Scientist: The target is a YdcH family protein from Pelagibius: MPQGVSPRRKTYPGSGVASRFRALLLTHRSLEEKLETELKRPLPDTATLRRLKRRKLTIKDELEAIQRLLEAMRTAGEGRQVVHAI

The starting minibinder is: GEEEEELNEALKIIFKLAVEALIEFLEEQGTPESRRLIRLIKEVERRAKDTDFKEDMKRLYKVVKKQGNPGALIIMEAGQKRMERLARRAR

The two are predicted to dock like this:
Amino acid sequence: MPQGVSPRRKTYPGSGVASRFRALLLTHRSLEEKLETELKRPLPDTATLRRLKRRKLTIKDELEAIQRLLEAMRTAGEGRQVVHAI
Amino acid sequence: GEEEEELNEALKIIFKLAVEALIEFLEEQGTPESRRLIRLIKEVERRAKDTDFKEDMKRLYKVVKKQGNPGALIIMEAGQKRMERLARRAR
């Protein structure tokens, strides 16, 4: 077996759609934490809250797009795999 | 104004994601036909205008459909659908 029977098929480092999805998930979590922290302050800054909420919505749109594309890539790969298994 | 710039940036993101997904899928196929389609996709991306990503997506769709790659078409249709949903929010 050469190296890699592994089912990592594979996102290449640095350019994969799955890698971008994971990075955006971390960004979304970071924004949620920042929003939560600001809301706990005695006098939350309204401009900061508005900015964080807007950025969170933008990241959500990107995540939804990537998720649908990853699902489409999986579906496309399954169809090809069935055809080529013979 | 600023809302139009936000929409255009979101459309740009969808277009570039679709290109990335198509290239990744086609590289994994690894056939001469897939490599040819990658070159055509990169040409569409190179000619893309930063002000009309909806039209750029239509050009991408035509290239993919003409080449007859079923998997690439599935990916392309997902990207097109997302682009159209976002564009409708702006009217």
């Amino acid at each position: 077996m050469p190296q890699g029977v592994s089912p990592r098929r594979k996102t290449y480092p640095g350019s994969g759609v799955a890698s971008r999805f994971r990075a955006l998930l971390l960004t979304h979590r970071s924004l949620e934490e920042k929003l939560e922290t600001e809301l706990k302050r005695p006098l939350p800054d309204t401009a900061t809250l508005r900015r964080l909420k807007r950025r969170k919505l933008t990241i959500k749109d990107e995540l939804e797009a990537i998720q649908r594309l990853l699902e489409a890539m999986r579906t496309a790969g399954e169809g090809r795999q069935v055809v080529h298994a013979i | 104004g600023e809302e139009e710039e936000e929409l255009n940036e979101a459309l740009k993101i969808i277009f570039k994601l679709a290109v990335e997904a198509l290239i990744e899928f086609l590289e994994e196929q690894g056939t001469p036909e897939s490599r040819r389609l990658i070159r055509l996709i990169k040409e569409v991306e190179r000619r893309a205008k930063d002000t009309d990503f909806k039209e750029d997506m239509k050009r991408l769709y035509k290239v993919v459909k003409k080449q007859g790659n079923p998997g690439a078409l599935i990916i392309m249709e997902a990207g097109q659908k997302r682009m159209e949903r976002l564009a409708r929010r702006a009217r």

Every structure and binding effect we discuss is computed rather than measured.

In the first trial, what do I74F and G79L do in the binder's fourth helix?

Colleague: They are predicted to weaken binding greatly. I74 lies against target A72, T75 and A76, while G79 grazes target L69. The variant has no reliable pose. Both side chains grow, so crowding is plausible, but either could be responsible.

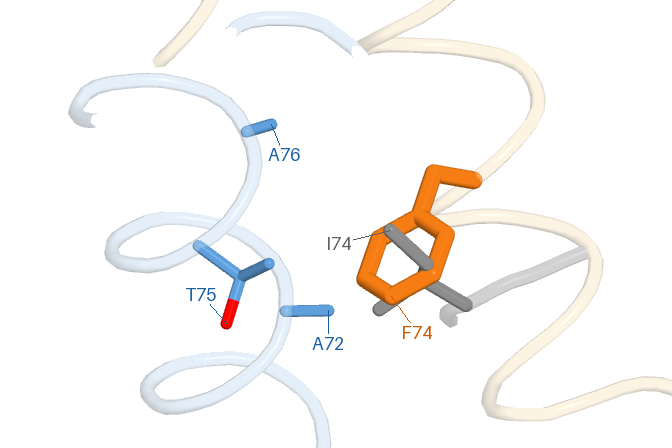
I74F beside target A72, T75 and A76, with the old side chain gray, the new one orange and target residues blue. Here and below, any dashes link polar atoms that lie close in one sampled model; the discussion ignores those that don't recur across predictions.

Scientist: What about A21G, in the first helix?

Colleague: The calculation strongly disfavors it. The alanine's methyl group rests on target M73, and without it no convincing complex forms. Glycine probably costs both nonpolar contact and helix stability.

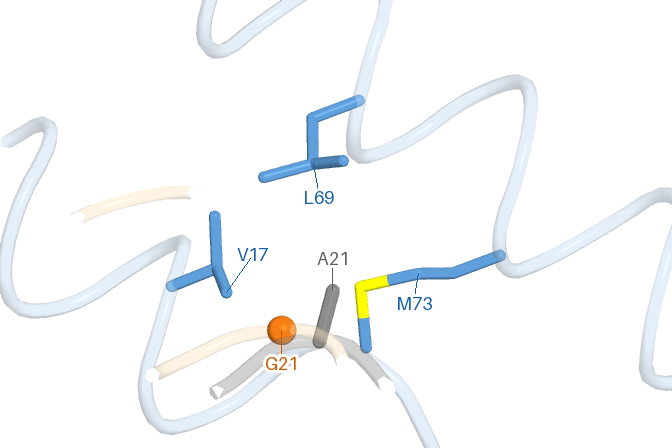
A21G with target V17, L69 and M73.

Scientist: And Q29R in the first helix, with R89Y in the fourth?

Colleague: That variant is expected to be a much weaker binder, and its placement is uncertain. Q29 touches target R80, so arginine might bring repulsion. Tyrosine also cannot reproduce R89's salt bridge to target D61.

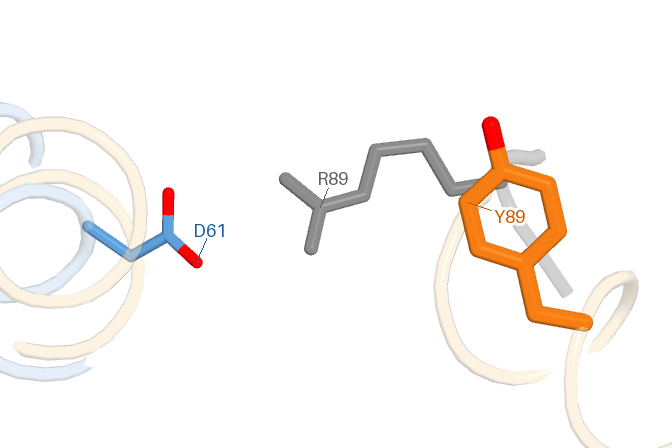
R89Y near target D61, with the variant laid onto the earlier design's pose.

Scientist: How does F25L in the first helix fare with R82E in the fourth?

Colleague: The modelled interface deteriorates. Leucine keeps F25's contact with target A76. R82 pairs with target E64 but sits near the like-charged R68; glutamate pairs with R68 instead, still touching A65. The binder shifts and gains contacts, including a salt bridge from its E3 to target R54. However, I13 leaves target E62, I74 leaves A76, and E24 loses its hydrogen bond to the V17 backbone. Those losses may outweigh the gains.

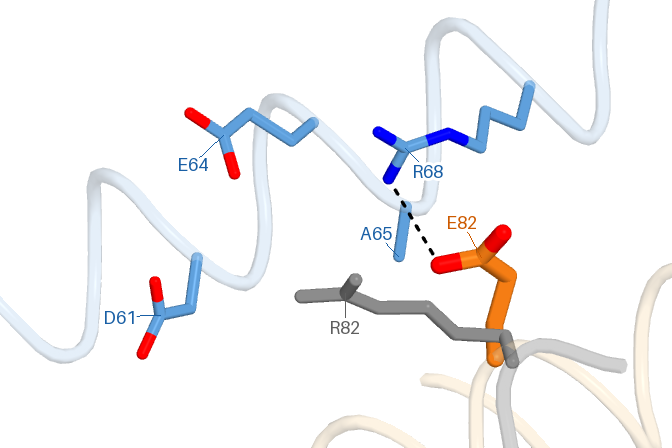
R82E with target D61, E64, A65 and R68.

Scientist: What happens with E24P and E28R, both in the first helix?

Colleague: Predicted binding weakens sharply, leaving no dependable pose. Proline removes E24's hydrogen bond to target V17, along with a side chain that leans on M73, and may kink the helix. E28 touches target R9, which arginine could repel.

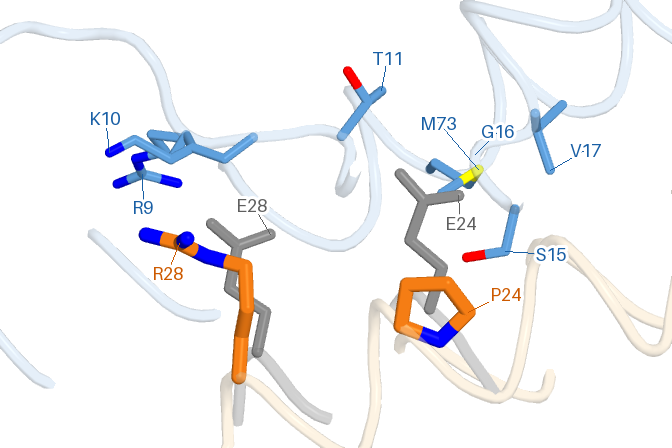
E24P and E28R near target R9, V17 and M73, with the variant laid onto the earlier design's pose.

Scientist: Suppose we introduce tryptophans, N69W in a loop and I75W in the fourth helix?

Colleague: The pair is heavily disfavored by the calculation, which cannot settle on a complex. N69 has no lasting target contact, but I75 nestles against target A72, M73 and A76. Tryptophan may be too bulky there, though the loop edit could also contribute.

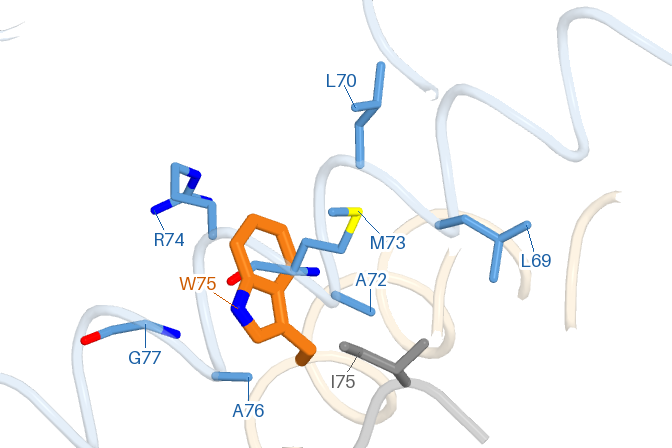
I75W near target A72, M73 and A76, with the variant laid onto the earlier design's pose.

Scientist: How about E24A with R89L?

Colleague: This is expected to be a far weaker binder, with no trustworthy pose. Nonpolar side chains cannot supply E24's hydrogen bond to target V17 or R89's salt bridge to D61. Which loss matters more is unresolved.

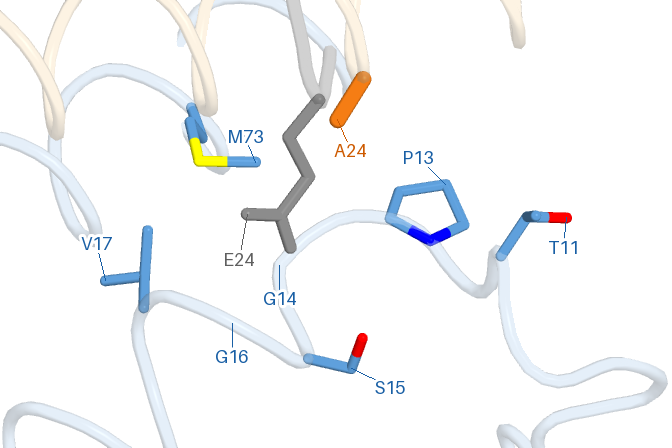
E24A with target G16, V17 and M73.

Scientist: What does E27D do in the first helix?

Colleague: Predicted binding is essentially unchanged. Neither residue holds a steady contact with the target, and the charge is preserved. The parent sequence, our running best, is still the starting design.

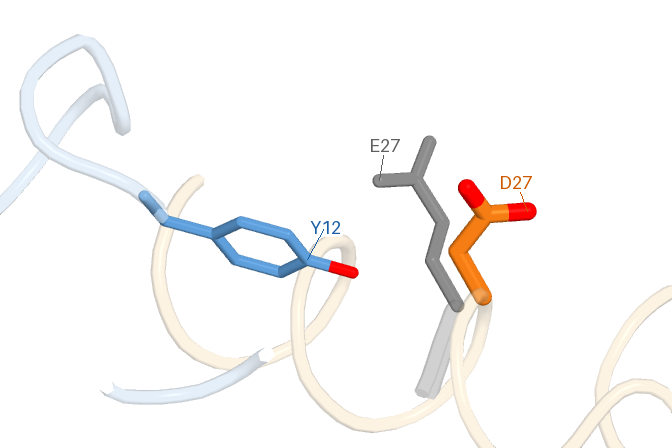
E27D with target Y12.

Scientist: And E27D combined with I75V?

Colleague: The calculation has no real preference, so neither edit is kept. D27 now brushes target R9 and K10. Valine retains I75's contacts with target A72 and M73 but loses A76, suggesting that a slightly smaller nonpolar side chain suffices.

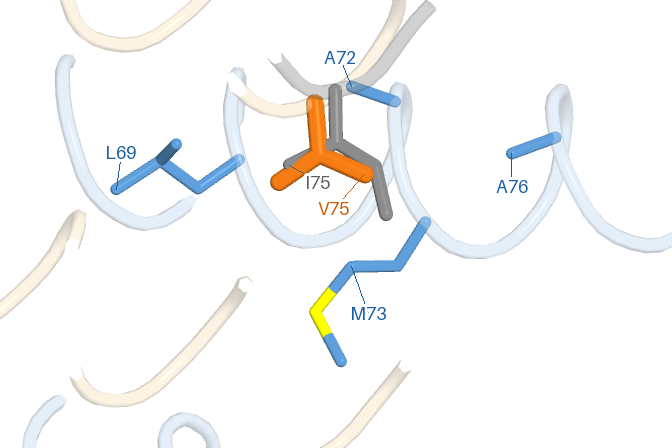
I75V with target L69, A72, M73 and A76.

Scientist: What comes of pairing E24A with E28K?

Colleague: The modelled interface deteriorates badly, and no clear pose remains. The hydrogen bond to target V17 is again impossible, and lysine puts positive charge where E28 meets target R9. Every E24 replacement so far fares poorly, though always alongside another edit.

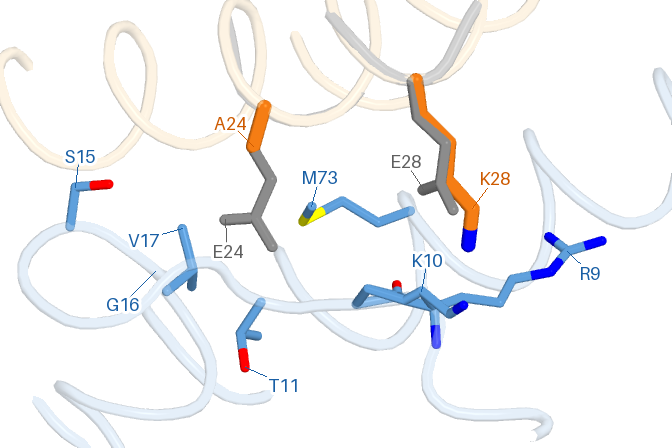
E24A and E28K near target R9, V17 and M73, with the variant laid onto the earlier design's pose.

Scientist: What about F25L with G71S, in the fourth helix?

Colleague: Together they are predicted to weaken binding severely. F25 rests on target A76, which G71 just reaches. The variant cannot be placed reliably. Leucine kept that contact in the earlier trial, so serine may crowd a close approach, but it is not tested alone.

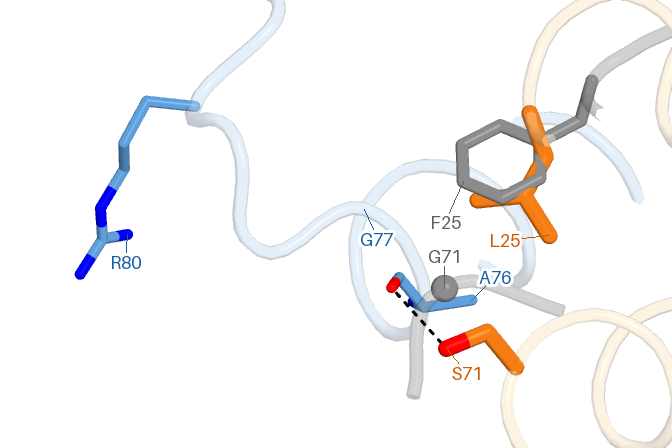
F25L and G71S with target A76, G77 and R80.

Scientist: And A78I alone, in the same helix?

Colleague: It is strongly disfavored by the calculation, with no credible pose. A78 lightly touches target R68, L69 and A72. A branched side chain probably holds the helices apart, so light contact need not mean spare room.

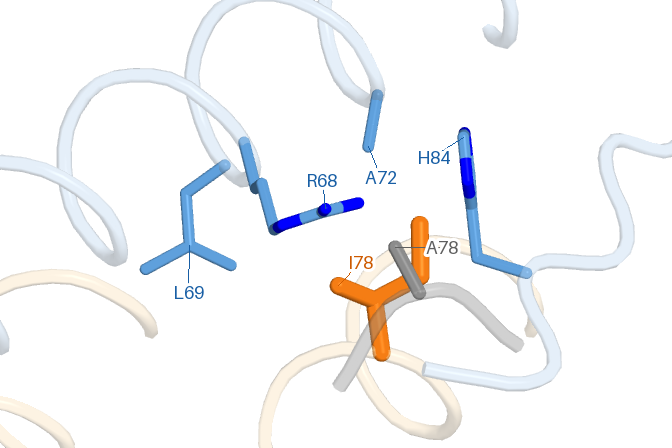
A78I with target R68, L69, A72 and H84.

Scientist: How do E20M and E28G fare in the first helix?

Colleague: The modelled interface improves. E20 only skims target V17 and R20, whereas methionine settles against V17, a plausible nonpolar match. Glycine gives up E28's contact with target R9. Binder L17 also leaves target R20, and binder R85 nears the like-charged R68. Neither edit can take sole credit, and both enter the parent sequence.

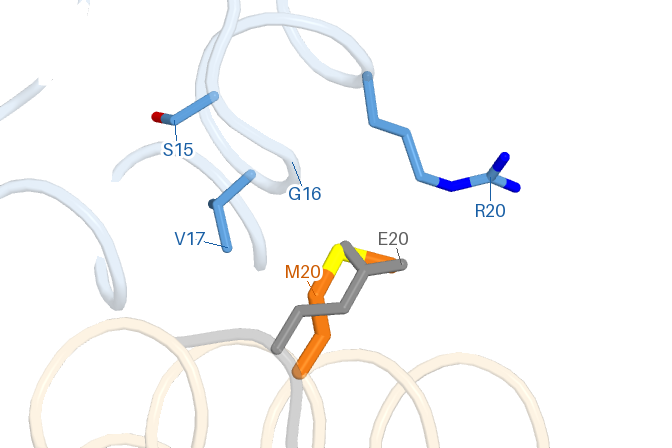
E20M with target S15, G16, V17 and R20.

Scientist: What does I13M do, in that helix?

Colleague: It is predicted to strengthen binding, and is carried forward. Both residues lie against target E62. Flexible, unbranched methionine may fit better along the glutamate's carbon chain.

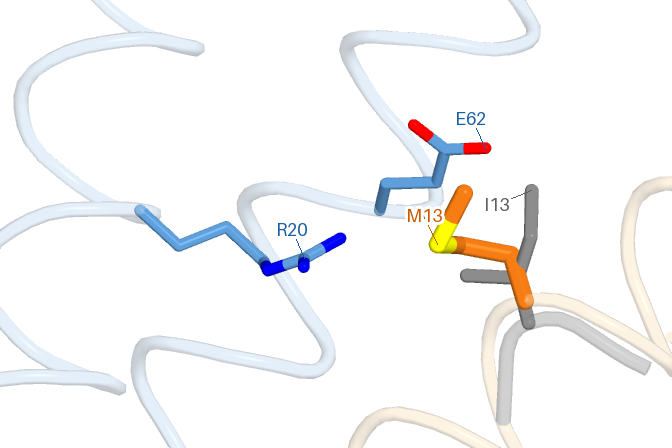
I13M with target R20 and E62.

Scientist: What about E3K in the first helix and K58E in the third?

Colleague: The variant is expected to be a stronger binder, so both join the parent sequence. Neither position touches the target steadily, before or after, so the contacts do not explain the gain.

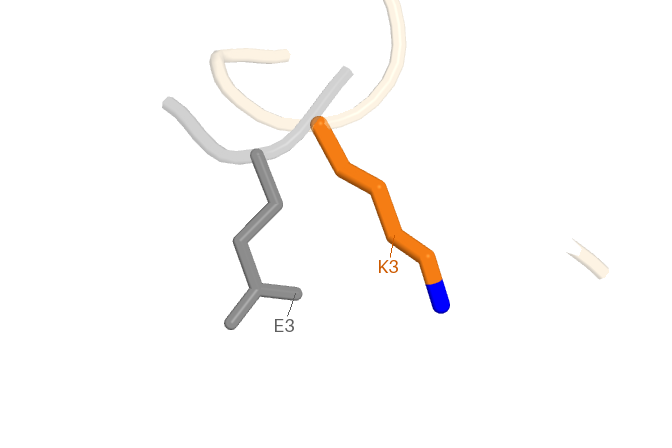
E3K, with no target residue close enough to be drawn.

Scientist: And R35K, in the second helix?

Colleague: The modelled interface is about as good as before. Both residues are positive and neither engages the target consistently. The parent sequence keeps arginine.

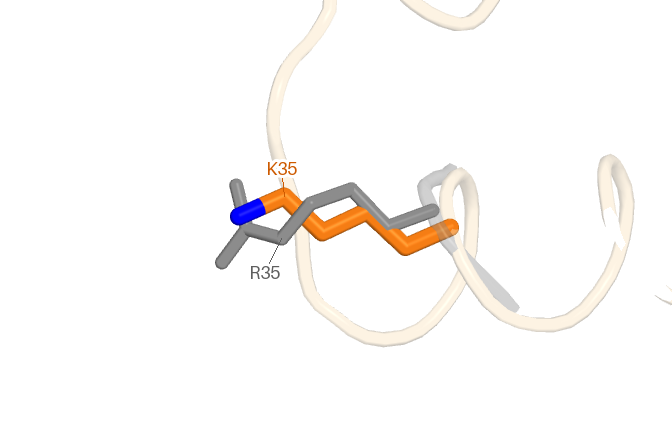
R35K, with no target residue close enough to be drawn.

Scientist: What if M13I and M20E restore the original residues?

Colleague: That is predicted to weaken binding. In the current parent sequence, M13 reaches target D61 and E62, while isoleucine reaches only E62. E20 touches target V17 and forms a salt bridge with R20, which binder L17 also contacts again. Even so, the methionines stay. Position 13 could account for the decline, given its earlier effect alone.

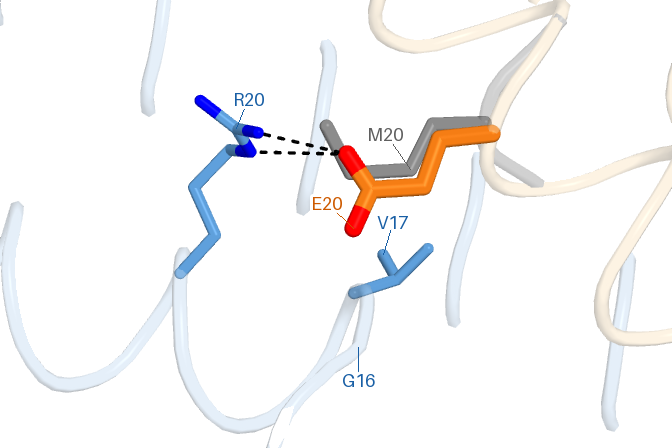
M20E with target G16, V17 and R20.

Scientist: How does L17F in the first helix fare with R89H?

Colleague: The calculation disfavors it by a wide margin. Phenylalanine keeps L17's contact with target I66 and adds R20 and L24, while binder I14 gains target A65. But histidine loses R89's salt bridge to D61, and binder A21 leaves target L69. The missing charge pair, the bulky ring or both may be responsible.

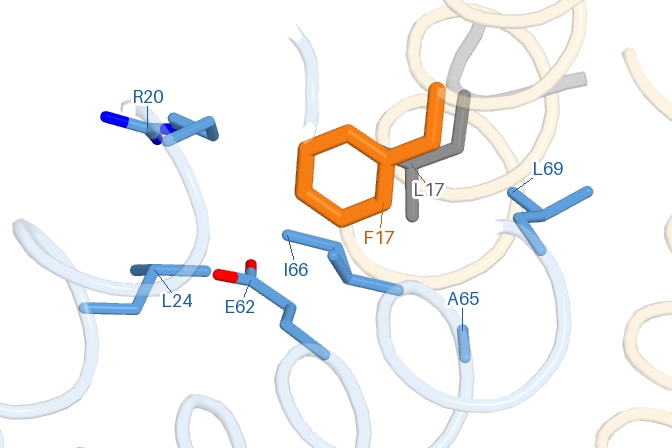
L17F with target R20, L24, E62, A65, I66 and L69.

Scientist: Which design comes out best overall?

Colleague: The one carrying E3K, I13M, E20M, E28G and K58E. It is expected to be a much stronger binder than the starting design, and its modelled interface is confident.

Its sequence is: GEKEEELNEALKMIFKLAVMALIEFLEGQGTPESRRLIRLIKEVERRAKDTDFKEDMERLYKVVKKQGNPGALIIMEAGQKRMERLARRAR

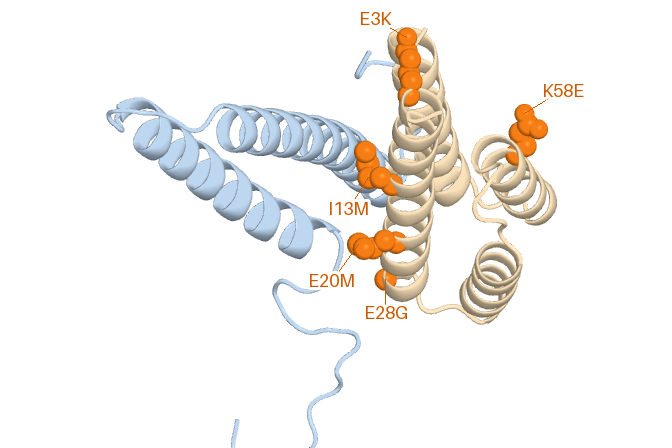
The final complex, with the target pale blue, the binder pale orange and side chains that differ from the start as orange spheres.

Scientist: So what does this target want from a binder?

Colleague: The predictions favor a close nonpolar fit from the binder's first and fourth helices. M13 lies on target D61 and E62, L17 on I66, M20 on V17, and A21 on L69 and M73. F25, I74 and I75 cover the patch around target A72 and A76, with valine tolerated at 75. Positions 21 and 78 suit alanine, and the glycines at 71 and 79 seem best left small.

Around that core, the predictions favor polar partners: binder E24 for the target's V17 backbone, E2 and E6 for R54, R82 for E64, and R89 for D61. They argue against glycine at 21, added bulk on the fourth helix's contact face, positive charge at 28 or 29, and replacing E24 or R89, although most of those warnings rest on paired edits.